Designing a nanobody against an archaeal PepSY domain-containing protein

The target, from a Candidatus Bathyarchaeota archaeon: MTRVIWGRYEQAYEAIHNAILSSITSAPEGKRITRIELEWNADKSLKTLKAFENDELLFTLNFAWNPDGTLKTISRTE

The starting nanobody: QVQLQESGGGLVQAGGSLRLSCAASGYLFFLLIIGWYRQAPGKEREFVAAILFFGPTKYADSVKGRFTISRDNAKNTVYLQMNSLKPEDTAVYYCAASLYISSSPDYWGQGTQVTVSS

In silico complex, binder last:
Amino acid sequence: MTRVIWGRYEQAYEAIHNAILSSITSAPEGKRITRIELEWNADKSLKTLKAFENDELLFTLNFAWNPDGTLKTISRTE
Amino acid sequence: QVQLQESGGGLVQAGGSLRLSCAASGYLFFLLIIGWYRQAPGKEREFVAAILFFGPTKYADSVKGRFTISRDNAKNTVYLQMNSLKPEDTAVYYCAASLYISSSPDYWGQGTQVTVSS
Repeated sequence: MTRVIWGRYEQAYEAIHNAILSSITSAPEGKRITRIELEWNADKSLKTLKAFENDELLFTLNFAWNPDGTLKTISRTE
Repeated sequence: QVQLQESGGGLVQAGGSLRLSCAASGYLFFLLIIGWYRQAPGKEREFVAAILFFGPTKYADSVKGRFTISRDNAKNTVYLQMNSLKPEDTAVYYCAASLYISSSPDYWGQGTQVTVSS
């Protein structure tokens, strides 16, 4: 029994993880992500993920959450 | 290439505590779903705890309330704090990692022995 079963939120966790993975693996042409910075809301939900090549910001993912704690949107800015 | 190195195992009396560490190396460490598994003599390897880089954790029922998984992304390290240890917790503990949430781990550490004496 080696596969983790995350319970009723597994699909939401998978969507979040896949969106982040897809954004990271689609780094701008000729760029390589070397550093990730995370910012958290006061309630410890994820607010932003910033991907860098050294000191150069490549993109930001912004997370919005519903009042019930479920994920609402993920948006990318460059 | 991902490499995982466990440390912190040992002998402890029942009711005691230990903290296991899993140092990870490799590109994109923060994306790894990192967890702890254990194998007692004569038993199948079983899940203990796992953590996603954005917060969510999962525990086996047998360890809920006693064990805590956490991560320190600055040190590329995941911890398993084990409290209120019981002889039944005696096992080799493995750190393991996967890149995908719904997958079995692809990378395994060498294991660290935890022995809980009565």

The site combines a helical stretch of the target, including Y13, I16, H17 and I20, with its N-terminal residues T2 to W6 and nearby strand residues such as I36. The binder's CDR1 lies against the helix and the region from R32 to I36, while CDR2 and CDR3 reach both the helix and the N-terminal segment. Numbering runs sequentially along each chain, without an antibody scheme.

All structures and outcomes here are computed, and none has been checked by experiment. Each mutant is made from, and compared with, the best design so far, called the incumbent. Mutations always refer to the binder.

1. What does I51K do in CDR2? The mutant is predicted to bind more weakly, and the model cannot place it reliably. I51 only grazes the target's W6, so lost contact explains little. A charged lysine may disturb the support that isoleucine gives the loop.

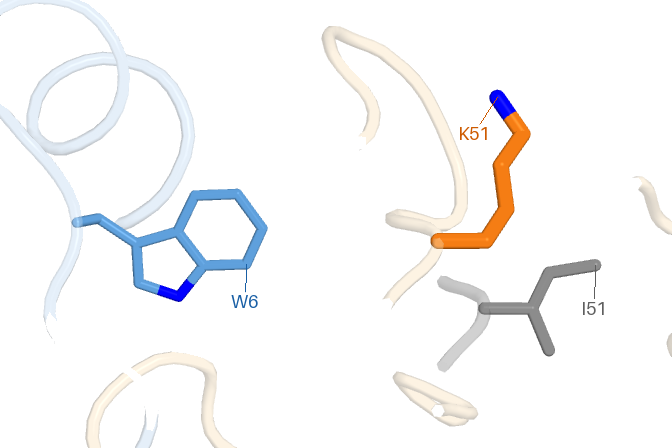
I51K beside the target's W6, with the old side chain in gray, the new one in orange and target residues in blue. Only one of the repeated predictions is pictured each time, with dashes for its possible hydrogen bonds; some don't hold up in repeat predictions, and the text doesn't count them.

2. How does L52P/S104P fare? It comes out behind in the prediction, with no dependable bound structure. In the incumbent, L52 of CDR2 rests against the target's W6 and Y13, and S104 of CDR3 hydrogen-bonds to its T2. The prolines remove a leucine side chain and a hydroxyl while constraining both loops, and either could be responsible.

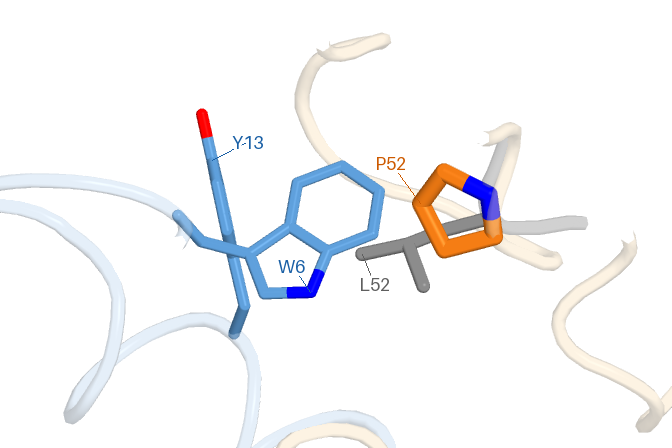
L52P with the target's W6 and Y13, the mutant overlaid on the earlier design's pose.

3. What about L52S alone? Predicted affinity decreases, and the binder's placement is again uncertain. Serine is small and polar, so it probably cannot cover the rings of the target's W6 and Y13 as leucine does.

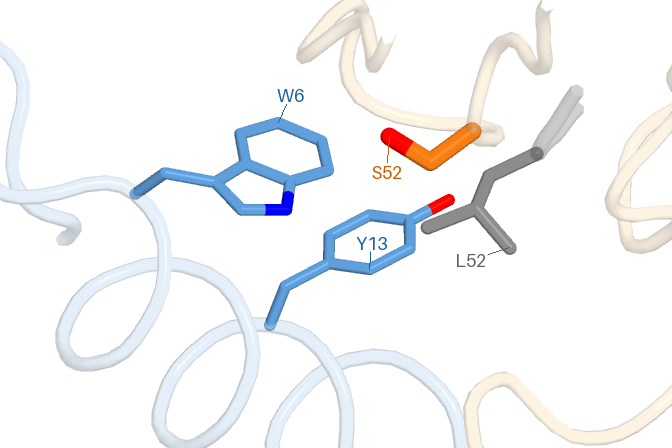
L52S next to the target's W6 and Y13.

4. What happens with S103I in CDR3? This mutant is predicted to bind more tightly and becomes the incumbent. Both serine and isoleucine only brush the target's R3, but the binder shifts as a whole. Its F29 reaches the target's T34, F30 moves from I24 to I20, and the backbone of L31 hydrogen-bonds to Y13. Meanwhile the binder's L31 and I33 lose their packing against I24 and H17, respectively. The benefit seems to come from this reseating, though the local contacts do not show its cause.

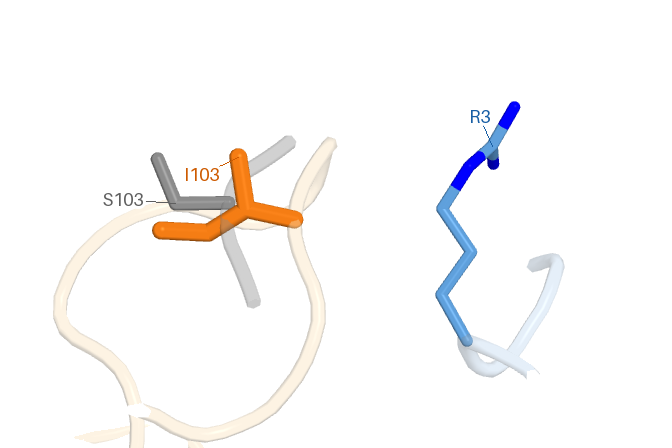
S103I near the target's R3.

5. Does I101L in CDR3 make a difference? It is predicted to impair binding. Isoleucine lies against the target's W6, E10, Y13 and E14, and leucine keeps all but E14. Elsewhere, the binder's F47 gains the target's T2, but F29, F30 and F53 lose T34, I33 and L49, respectively. The two side chains are isomers, which suggests that shape matters here.

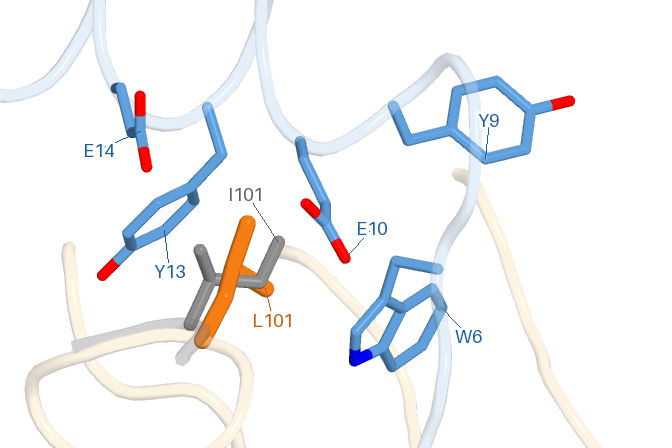
I101L among the target's W6, Y9, E10, Y13 and E14.

6. What is the effect of F30Y in CDR1? The mutation is expected to hurt. Phenylalanine sits against the target's I20, I33 and I36, whereas tyrosine loses I20, and the binder's neighbouring F29 lets go of T34. A backbone hydrogen bond appears between the binder's S102 and the target's R3, while one between S104 and M1 disappears. The added hydroxyl plausibly fits poorly in a patch of isoleucines.

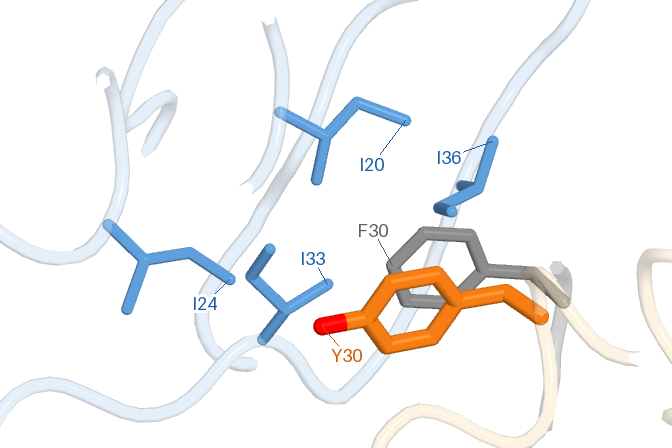
F30Y with the target's I20, I24, I33 and I36.

7. Where does I33P/S98F land? It comes out ahead in the prediction, and both mutations are carried forward. In CDR1, proline keeps isoleucine's contact with the target's Y13 but gives up W6. In CDR3, serine has no lasting contact, while phenylalanine reaches the target's V4. The binder's Y27 and L28 also engage the target's loop at R32 and I33, although F29 and F30 lose contacts nearby. New nonpolar packing and a stiffer CDR1 may both contribute, but their effects cannot be separated.

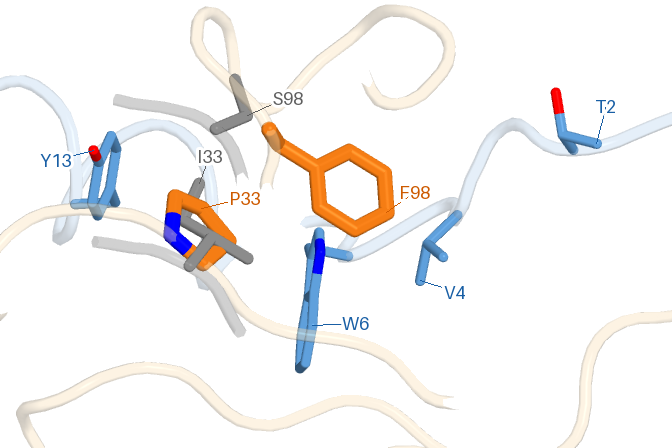
I33P and S98F with the target's T2, V4, W6 and Y13.

8. How does F54Y/F98L/P105R compare? Predicted affinity decreases sharply, and no reliable complex emerges. In the incumbent, F54 of CDR2 occupies a largely nonpolar pocket formed by the target's A12, Y13, I16, L46 and W65. F98 touches the target's V4, and P105 of CDR3 its T2. A hydroxyl in the pocket, a smaller side chain at V4 or a long charged one at T2 could each be costly.

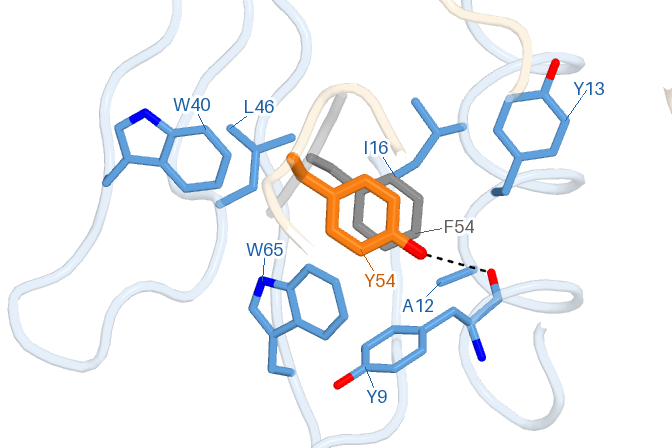
F54Y amid the target's Y9, A12, Y13, I16, W40, L46 and W65.

9. What follows from I51Y/I101V/P105S? The mutant falls far behind in the prediction and has no trustworthy placement. Valine shortens the side chain that meets the target's W6, E10 and Y13, and serine replaces the proline ring against its T2. Tyrosine adds bulk at a position that hardly reaches W6. The blame cannot be assigned to any one mutation.

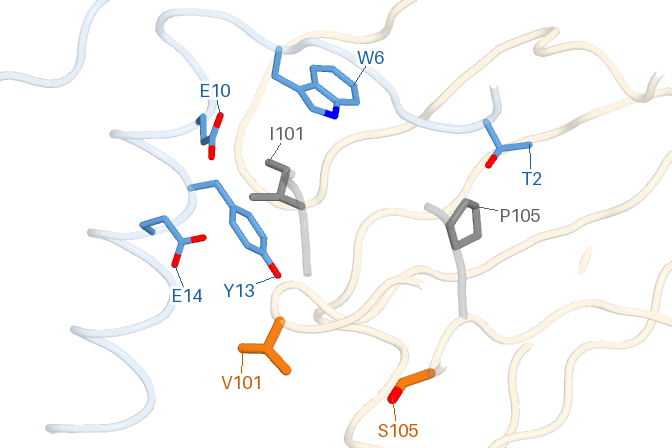
I101V and P105S with the target's T2, W6, E10, Y13 and E14, the mutant overlaid on the earlier design's pose.

10. And P33M/S102N? Binding is predicted to be much weaker. Methionine touches the target's W6 in place of Y13, and asparagine hydrogen-bonds to E10, which serine only skims. The binder's L52, L99 and Y100 gain helix contacts, but F53 loses the target's Y13, and Y27 loses both R32 and the backbone of I33. Those losses may outweigh the gains, a reminder that a new hydrogen bond does not guarantee a better design.

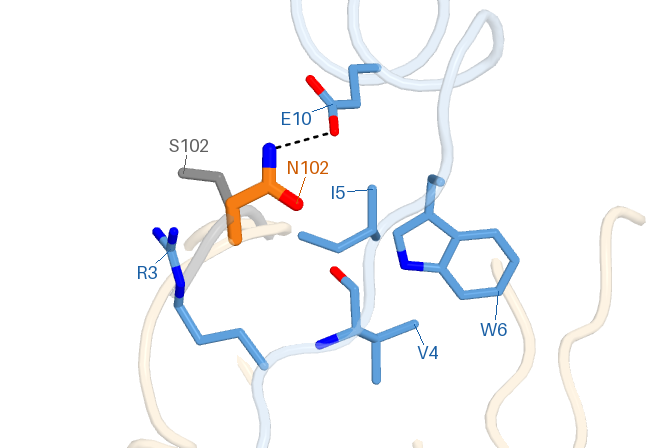
S102N with the target's R3, V4, I5, W6 and E10.

11. What does F53P do in CDR2? It is expected to hurt badly, and the model finds no convincing way to dock it. F53 lies along the target's helix against Y13, I16 and I20. Proline probably cannot span that nonpolar surface, and it may also bend the loop that carries L52 and F54.

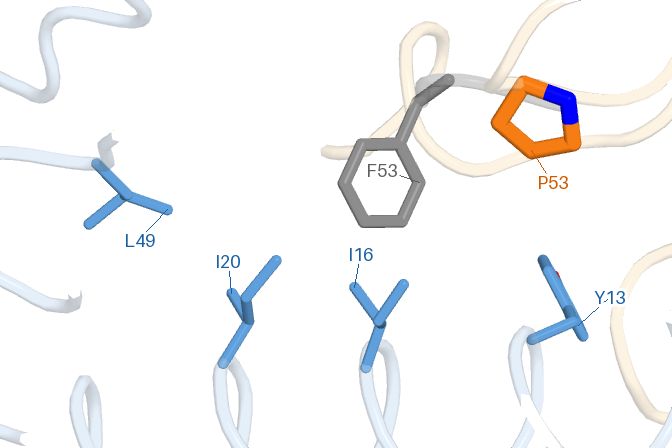
F53P with the target's Y13, I16, I20 and L49.

12. How does F54D behave? Predicted affinity drops steeply. Aspartate keeps none of phenylalanine's pocket contacts and makes no consistent new ones. The binder shifts, picking up the target's Y9, T25 and I36 while its Y27 and L28 leave the target's R32 and I33. Burying a small charged group among nonpolar side chains is costly, so this single mutation supports the importance of filling the pocket.

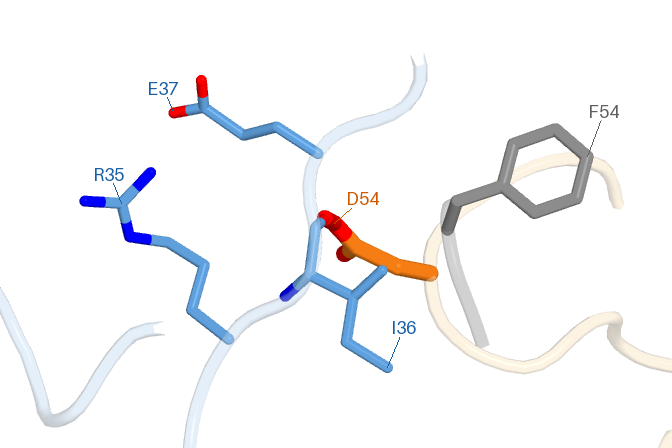
F54D with the target's R35, I36 and E37, the old binder overlaid on the new pose.

13. What comes of A50Q/F54V/I103D? The mutant is predicted to bind far more weakly, with its position on the target unresolved. Glutamine may crowd the target's W6, which the small A50 of CDR2 touches. Valine is nonpolar but likely too short for the F54 pocket, and aspartate replaces the isoleucine adopted in mutant 4. These possible costs are not tested separately.

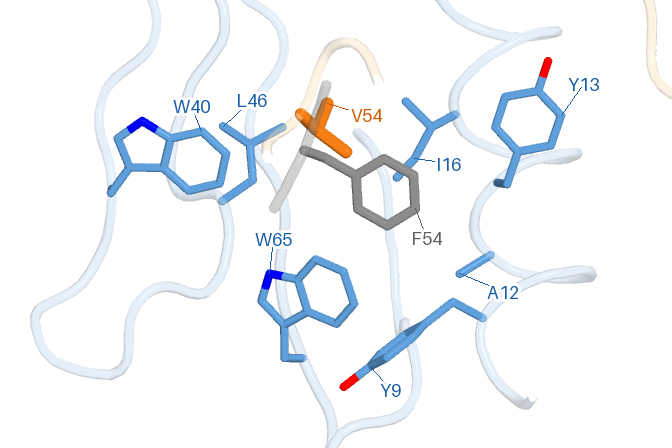
F54V amid the target's Y9, A12, Y13, I16, W40, L46 and W65.

14. How does F54Y/T57G/K58S, all within CDR2, turn out? It is predicted to impair binding severely and yields no reliable structure. K58 lies against the target's V4 and W6 and hydrogen-bonds to the backbone of I5, a reach that serine lacks. T57 has only a glancing contact with W6, but glycine may loosen the loop. As in mutant 8, F54Y has company, so its own effect remains unknown.

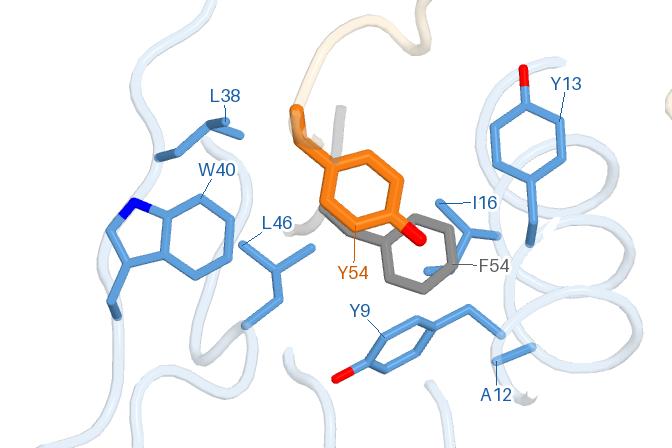
F54Y with the target's Y9, A12, Y13, I16, L38, W40 and L46.

15. What does I34V/S102D/S104T bring? Predicted affinity increases, and the new incumbent carries all three mutations. Position 34 in CDR1 makes no steady contact before or after. Aspartate sits near the target's E10, a like charge that would ordinarily repel it. Threonine gives up serine's hydrogen bond to the target's T2 and only grazes T2 and R3. The binder's A50 does gain the target's V4, but the contacts do not really explain the improvement.

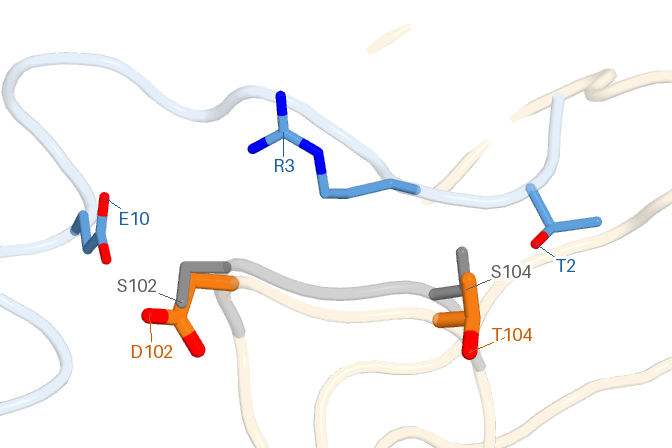
S104T and S102D with the target's T2, R3 and E10.

16. What does I101L do in this background? It comes out far behind in the prediction. Both side chains touch the target's W6, E10 and Y13. Elsewhere the binder's F53 loses the target's Y13, while L28, Y37 and F47 gain I24, M1 and T2, respectively. Taken with mutant 5, this suggests that leucine's different branching alters how the binder sits, even when its immediate partners are unchanged.

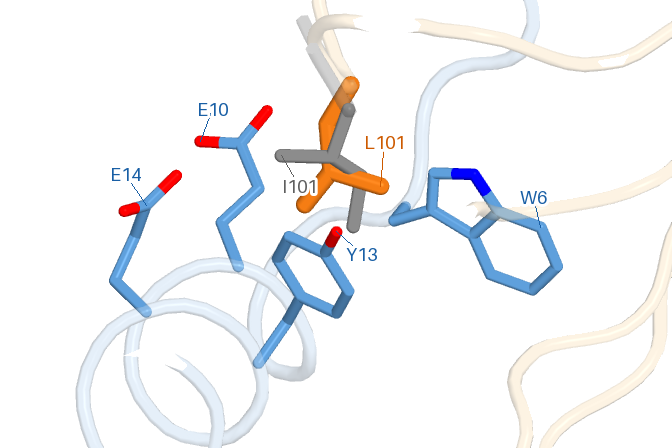
I101L with the target's W6, E10, Y13 and E14.

17. How does L52M/D102E perform? The pair is expected to hurt considerably. Methionine keeps leucine's contact with the target's W6 and adds Y13, while the binder's F53 trades Y13 for L49. Glutamate moves the like-charge encounter from the target's E10 to its E14. Either longer side chain might upset the fit, and neither is isolated.

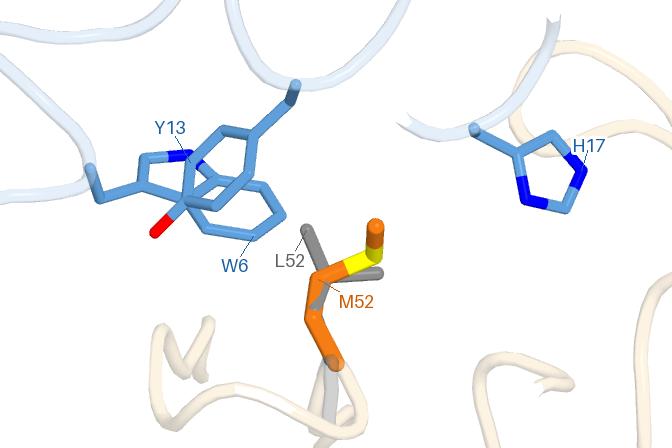
L52M with the target's W6, Y13 and H17, the old binder overlaid on the new pose.

The best design overall is mutant 15, which carries I33P/I34V/S98F/S102D/S103I/S104T relative to the start. It comes out far ahead of the starting nanobody in the prediction, and its interface is modelled with confidence.

Its sequence is: QVQLQESGGGLVQAGGSLRLSCAASGYLFFLLPVGWYRQAPGKEREFVAAILFFGPTKYADSVKGRFTISRDNAKNTVYLQMNSLKPEDTAVYYCAAFLYIDITPDYWGQGTQVTVSS

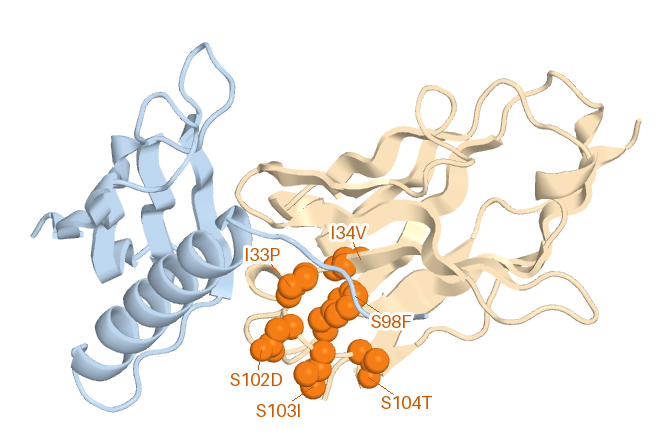
The whole final complex, with the target in pale blue, the binder in pale orange and side chains that differ from the start as orange spheres.

For this target, the predictions favor a closely fitted nonpolar surface. CDR2 supplies its centre, with leucine at 52 against the target's W6, phenylalanine at 53 along Y13, I16 and I20, and phenylalanine at 54 in the pocket bounded by L46 and W65. Position 30 prefers phenylalanine to tyrosine against the target's I20 and I36, and position 101 prefers isoleucine to leucine against W6, E10 and Y13.

Around this centre, the favored design holds the target's R32 and I33 with Y27 and L28, and covers its V4 and W6 with a small A50 and a long K58. Isoleucine at 103 is predicted to help, apparently indirectly. P33 with F98 is supported only as a pair, and V34, D102 and T104 only as a group.

The predictions argue against lysine at 51, serine at 52, proline at 53 and aspartate at 54. They also give reason for caution with seemingly conservative swaps, and with judging a design by a single hydrogen bond or charge pair.